Client: My target is NrdR, a bacterial transcriptional repressor of ribonucleotide reductase genes. The site is a largely helical surface where hydrophobic side chains lie among charged ones.

Target sequence: MKCPYCSSPDSRVINSRPSDDGASIRRRRECLTCTRRFTTYERAQLEPLMVVKRSGVREAFNPDKLLRGLALASEKRPVEEAALRTFAYSFEDEVQGGEIPTEEIGRRAMTFLRPLDDVAYIRFASVYRDFDSLERFIEEIRGLKGHEDEAPKSDPA

Starting minibinder, 64 residues: MSERLLMYQKAYEEVFRELKETGDSSEEARRLREEYERFKENGDYDEDKLIKAILKIVRYLQSN

Co-folded model of the target and the binder:
């Protein structure tokens, strides 16, 4: 660890303890060259959430892309923009495992929209699901209160 | 957008056909038929209006 005062690489750890939230380790160090003391923090570096496309291609989750798709579906609807933003930006914190299929993102977004506005839900589902028949689209509408989601043909807008 | 709008239009026609097949003479069925006729007359298609119209017919058919 390079000393911030004299640039010496030689220091020793005097004390270590978890930070208040337990997410990092606070270490006190003493430089072996200049004897000054300084504090360092050790934190885990999180990998981004990876989205797995139907093709098998992986890309980093983009909360702005999800937010844009939700906003388009909710245009002129009584849906709070703040709620859309909160959902899109908190999404990574709620997902475990580091990878998620594209269809799971869409399913969670539709579950989020369903109690908020029927029209916004249907608009999002029609873009996201890219229904291959009128019957599937009508069945989705019929099953709003409990129908299982279909796998999407395209990513969320 | 025209492809999705066409799907909504075709879905509206399909659920309206189902409504007609019921033969219902209720006040609500009459209002739904009038709404469809206005849609066909005007030709001014809005995604929100189409989706709401489809929902109204589907919910009516499910409750009757």
């Amino acid at each position: 660890m390079k000393c911030p005062y004299c640039s010496s690489p030689d220091s020793r750890v005097i004390n270590s303890r978890p930070s208040d939230d337990g997410a990092s380790i606070r270490r006190r160090r003493e430089c072996l060259t200049c004897t000054r003391r300084f504090t360092t923090y050790e934190r885990a570096q999180l990998e981004p959430l990876m989205v797995v496309k139907r093709s098998g291609v992986r890309e980093a989750f983009n909360p702005d892309k999800l937010l844009r798709g939700l906003a388009l579906a909710s245009e002129k609807r009584p849906v709070e923009e703040a709620a859309l933003r909160t959902f899109a930006y908190s999404f990574e914190d709620e997902v475990q495992g580091g990878e998620i299929p594209t269809e799971e993102i869409g399913r969670r977004a539709m579950t989020f929209l369903r109690p908020l506005d029927d029209v916004a839900y249907i608009r999002f589902a029609s873009v996201y699901r890219d229904f291959d028949s009128l019957e599937r689209f009508i069945e989705e509408i019929r099953g709003l209160k409990g129908h299982e989601d279909e796998a999407p043909k395209s990513d969320p807008a | 957008m025209s492809e999705r709008l066409l799907m909504y239009q075709k879905a509206y026609e399909e659920v309206f056909r189902e409504l007609k097949e019921t033969g219902d003479s209720s006040e609500e069925a009459r209002r739904l038929r009038e709404e469809y006729e206005r849609f066909k007359e005007n030709g001014d298609y809005d995604e929100d209006k189409l989706i709401k119209a489809i929902l109204k017919i589907v919910r009516y058919l499910q409750s009757n």

How do the two meet?

Consultant: The structures and outcomes here are all computed predictions, untested by experiment. The binder lays helices 1 and 3 over the target's Val119, Ile122, Leu134, Phe137, Ile138 and Ile141. Around that patch, it forms salt bridges with the target's Arg77, Asp118, Arg123 and Arg142. Each step makes a swap in the binder and is compared with the reference, meaning the best design so far.

Client: How would you rate Glu18Leu as a change to binding?

Consultant: Harmful, most likely. Glu18, on helix 1, forms a salt bridge with the target's Arg142. Leucine has no charge to offer, but the variant has no reliably modelled placement, so I can't pin the loss on that bridge.

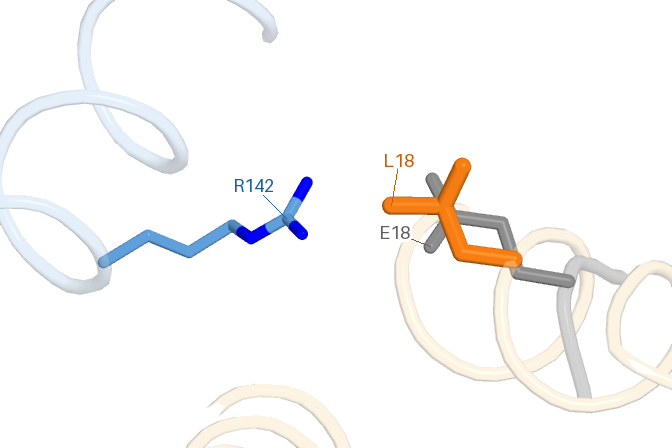
Glu18Leu beside the target's Arg142, with the old side chain gray, the new one orange and target residues blue. In every panel, a dashed line is a polar contact in that particular model; the text counts only contacts that most of the models share.

Client: Does binding survive Ile51Tyr intact?

Consultant: No, it is predicted to weaken sharply. Ile51, on helix 3, nestles against the target's Val119, Ile122 and Arg123. Where the tyrosine variant sits is uncertain, but a bulky ring with a hydroxyl plausibly fits poorly in a space that suits a compact hydrocarbon.

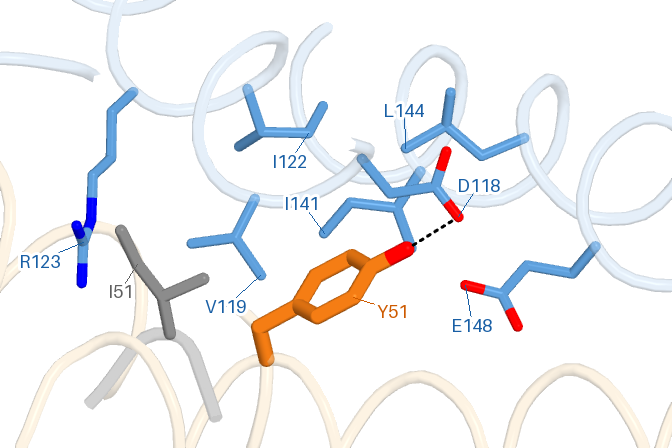
Ile51Tyr among target residues including Val119, Ile122 and Arg123.

Client: Would you expect Glu18Asp to destabilise the complex?

Consultant: Yes, it is likely destabilised. Aspartate keeps the charge that pairs with the target's Arg142, but is one carbon shorter and less comfortable in a helix. No dependable arrangement emerges to show the cause; negative charge alone is apparently not enough.

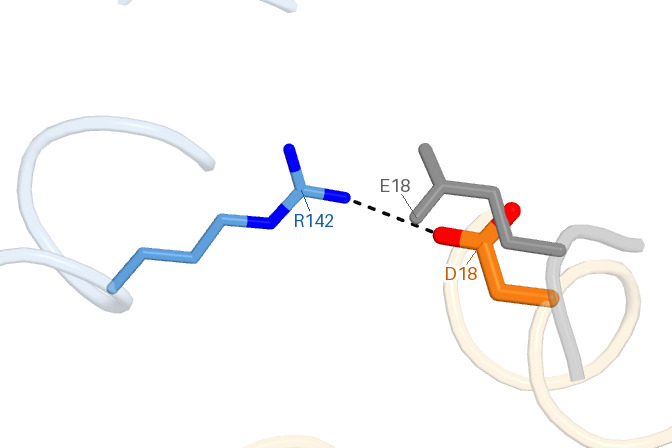
Glu18Asp with the target's Arg142.

Client: How does Arg59Lys rate?

Consultant: Most likely harmful to binding. Arg59, on helix 3, makes a salt bridge with the target's Asp118. Lysine stays positive but replaces the broad guanidinium group with a small amine. The variant's docking is unresolved, which leaves the loss unexplained.

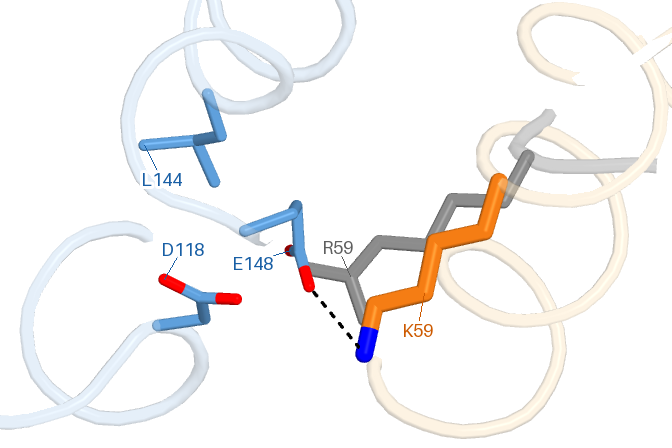
Arg59Lys with the target's Asp118, Leu144 and Glu148.

Client: Does binding come through Ile51Glu intact?

Consultant: No, the prediction is much weaker binding, with no trustworthy placement. Pressing a carboxylate against the target's Val119 and Ile122 would strip it of water and sacrifice isoleucine's hydrophobic contact, a cost the target's nearby Arg123 seemingly cannot repay. Together with tyrosine, this suggests the position needs something compact and nonpolar.

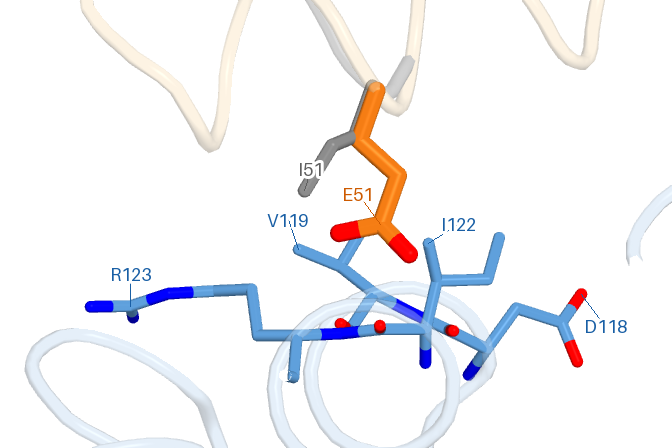
Ile51Glu, laid onto the reference's pose, with the target's Asp118, Val119, Ile122 and Arg123.

Client: Would Lys10Tyr destabilise the complex?

Consultant: Yes, that is the prediction. Lys10, on helix 1, rests against the target's Leu134, presumably through its flexible hydrocarbon stem. A rigid ring may be less able to lie there, though the variant's geometry is too uncertain to confirm it.

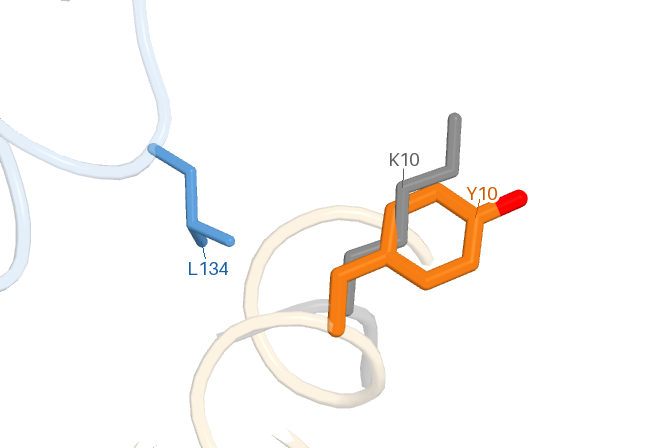
Lys10Tyr beside the target's Leu134.

Client: What is your rating of Leu55Met?

Consultant: Harmful to predicted binding. Leu55, on helix 3, touches the target's Ile122 and Ile141. Methionine is also hydrophobic, but it is unbranched and more flexible, so it may hold a packed shape less readily. That is an inference, as the variant isn't placed with any certainty.

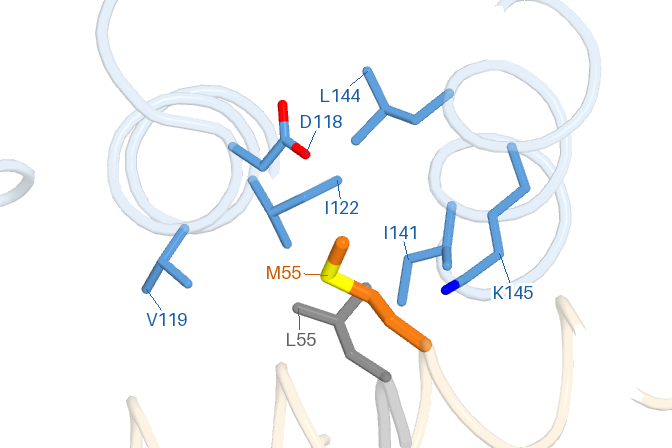
Leu55Met among target residues including Ile122, Ile141 and Leu144.

Client: Does binding survive Leu55Ile?

Consultant: Yes, and it is predicted to improve. Isoleucine keeps the contact with the target's Ile141 and trades Ile122 for Leu144. Elsewhere, the binder's Asp46 gains a salt bridge with the target's Lys76, while the binder's Arg4 stops leaning on the target's Ser126. Leucine and isoleucine are the same size, so the gain probably reflects shape, with branching nearer the backbone suiting this surface. Leu55Ile is carried forward in the new reference.

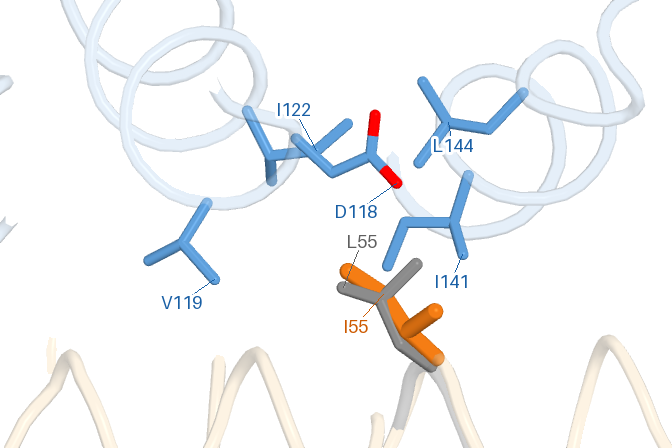
Leu55Ile with the target's Asp118, Val119, Ile122, Ile141 and Leu144.

Client: Would you expect Met7Phe to destabilise the complex?

Consultant: No, it is likely stabilised, and by a large margin. Met7, on helix 1, meets only the target's Phe137. Phenylalanine keeps that contact and extends to the target's Ser133 and Leu134, while the binder's Gln62 settles against the target's Arg142. The broad ring plausibly covers more hydrophobic surface and gives the target's phenylalanine an aromatic partner. This swap joins Leu55Ile in the reference.

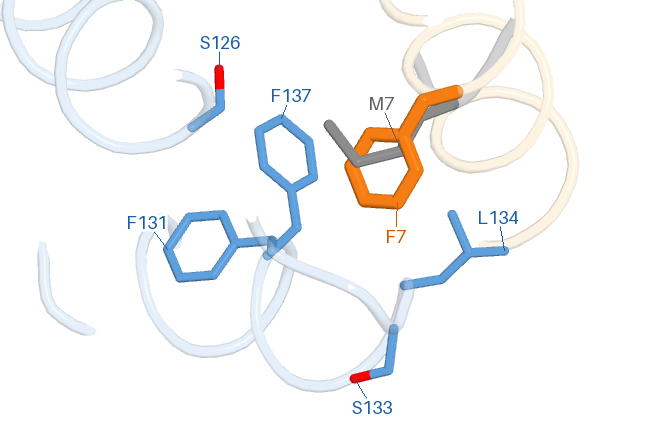
Met7Phe among target residues including Ser133, Leu134 and Phe137.

Client: How would you rate Lys52Glu?

Consultant: Beneficial, most likely. Lys52, on helix 3, holds a positive charge close to the target's Arg77. Glutamate forms a salt bridge there and still lies against the target's Val119. The binder's Asp48 gives up its own bridge to that arginine, and its Ile54 gains contact with the target's Phe137. Since one bridge replaces another, relief of repulsion may be much of the benefit. The reference is now Met7Phe+Lys52Glu+Leu55Ile.

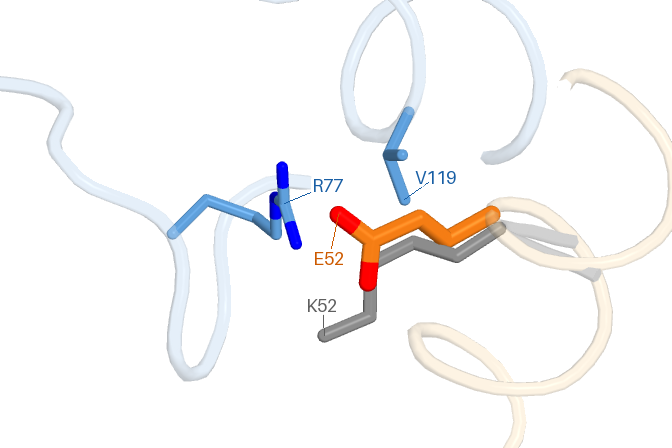
Lys52Glu with the target's Arg77 and Val119.

Client: Is binding intact after Lys10Arg?

Consultant: Yes, it is modelled as about the same. Arginine rests on the target's Leu134 just as lysine does. Both are long, flexible and positive, which may be why this swap is tolerated where tyrosine is not. The reference keeps lysine.

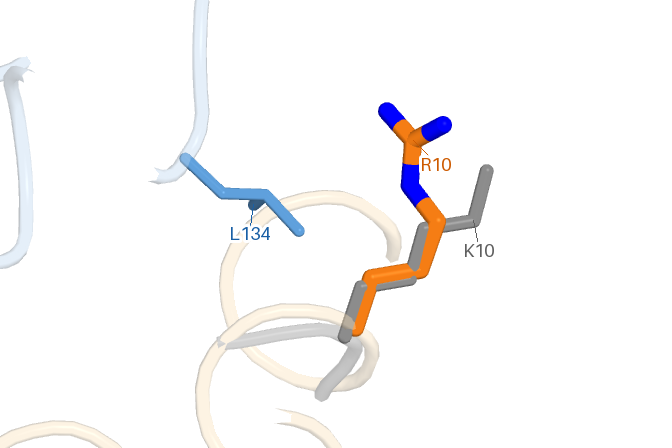
Lys10Arg beside the target's Leu134.

Client: Would Glu18Met destabilise the complex?

Consultant: No, stability likely stays the same. The salt bridge goes, and methionine only grazes the target's Ile138 and Arg142. The binder's Glu14 also shifts from the target's Ile138 to Leu134. So the bridge looks dispensable in this reference. Leucine and aspartate are judged against the starting design, which may be less forgiving, but the contacts don't settle the difference. Glu18 stays.

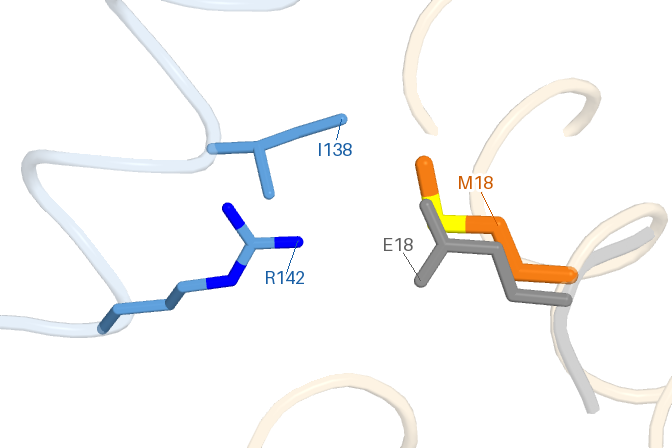
Glu18Met with the target's Ile138 and Arg142.

Client: How does Glu34Ala rate?

Consultant: Neutral, most likely. This position is on helix 2, and neither side chain keeps any lasting contact with the target. A salt bridge appears between the binder's Arg59 and the target's Glu148 without evident benefit, and the reference is unchanged.

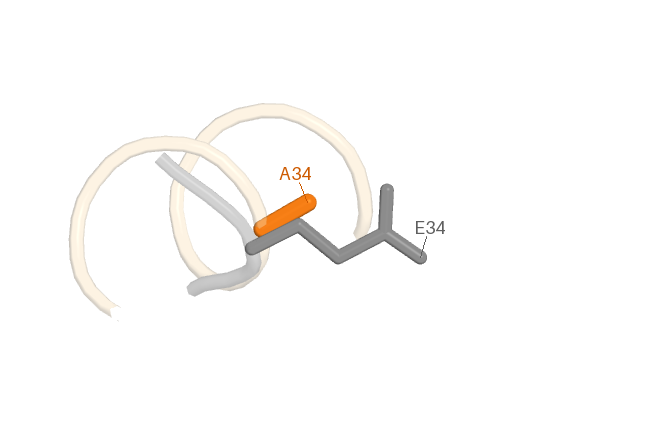
Glu34Ala, with no target residue near enough to draw.

Client: Does binding survive Glu52Val intact?

Consultant: No, it is expected to weaken. Valine loses the salt bridge and only brushes the target's Arg77 and Val119. The binder's Asp48 resumes its bridge to that arginine, but its Glu47 and Ile54 lose their packing against the target's Arg123 and Phe137, respectively. Merely avoiding a positive charge here seems less useful than supplying a negative one, and Glu52 stays.

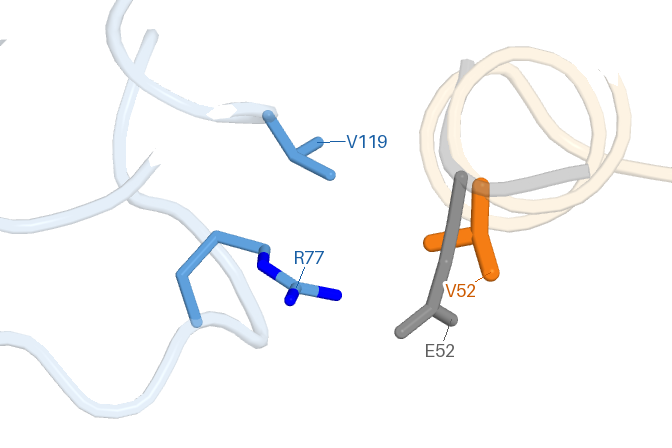
Glu52Val with the target's Arg77 and Val119.

Client: Would you expect Arg59Glu to destabilise the complex?

Consultant: No, predicted stability is about unchanged. The bridge to the target's Asp118 gives way to two neighbouring negative charges, but glutamate also lies against the target's Lys145, which may compensate. The bridge therefore seems inessential here, and the contacts still don't explain why lysine fares worse in the starting design. The reference keeps arginine.

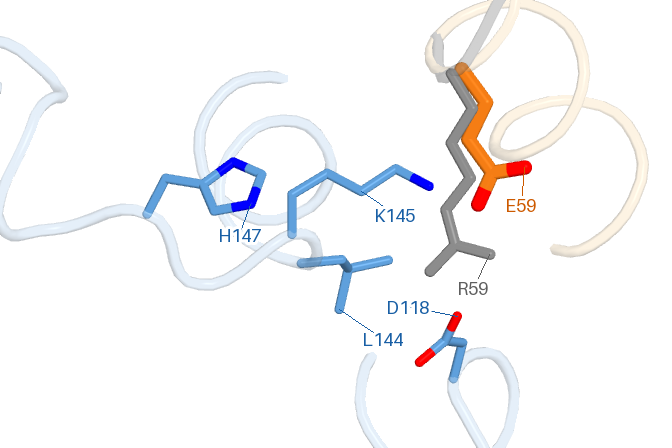
Arg59Glu with the target's Asp118, Leu144, Lys145 and His147.

Client: How would you rate Ile54Val?

Consultant: Most likely neutral. Ile54, on helix 3, touches the target's Phe137 and Ile141, while valine, one carbon smaller, reaches only the latter. That extra reach appears to add little. The reference keeps isoleucine.

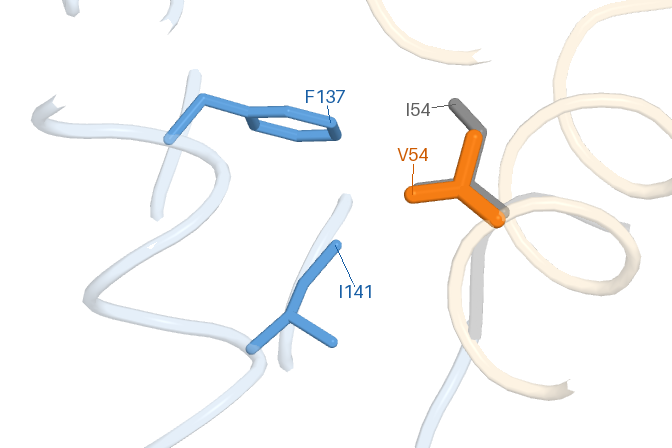
Ile54Val with the target's Phe137 and Ile141.

Client: Does binding hold up with Glu52Asp?

Consultant: Yes, it is predicted to remain intact. The shorter aspartate still contacts the target's Val119 but no longer bridges to Arg77. As both lysine and valine fare worse than glutamate, I infer that negative charge near that arginine matters more than a direct bridge. The reference is unchanged.

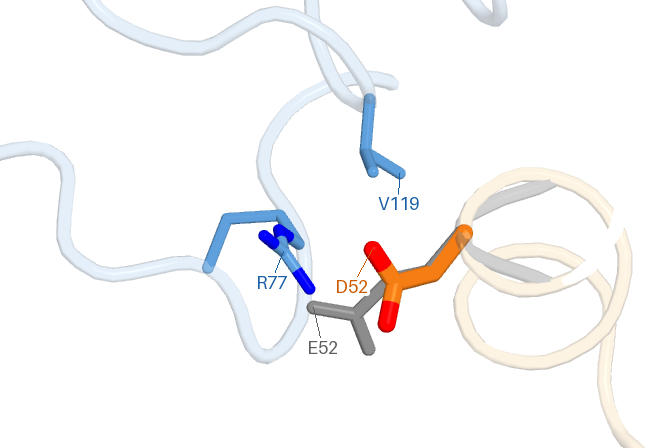
Glu52Asp with the target's Arg77 and Val119.

Client: Which design comes out best overall?

Consultant: Met7Phe+Lys52Glu+Leu55Ile. It is predicted to bind far better than the starting design, and its interface is modelled with confidence.

Its sequence is: MSERLLFYQKAYEEVFRELKETGDSSEEARRLREEYERFKENGDYDEDKLIEAIIKIVRYLQSN

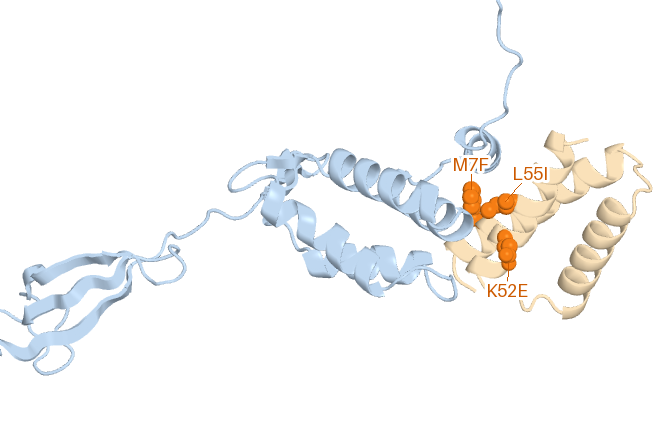
The whole final complex, with the target pale blue, the binder pale orange and the side chains of Met7Phe+Lys52Glu+Leu55Ile as orange spheres.

Client: So what does this target want from a binder?

Consultant: The predictions favor a closely fitted hydrophobic centre. On binder helix 1, that means an aromatic ring at position 7 against the target's Leu134 and Phe137, the source of the largest gain. On helix 3, it means isoleucine at 51 against the target's Val119 and Ile122, and isoleucine at 55 against its Ile141 and Leu144. Binder position 54 accepts either isoleucine or valine.

Around that centre, they favor an acidic side chain at binder position 52, near the target's Arg77, and lysine or arginine at binder position 10. The salt bridges from binder positions 18 and 59 look replaceable in the improved design, though no replacement tried improves on them.

Above all, the predictions argue against a bulky polar ring or an acid at binder position 51. They also disfavor lysine or valine at 52 and, at least in the starting design, methionine at 55, tyrosine at 10, leucine or aspartate at 18, and lysine at 59.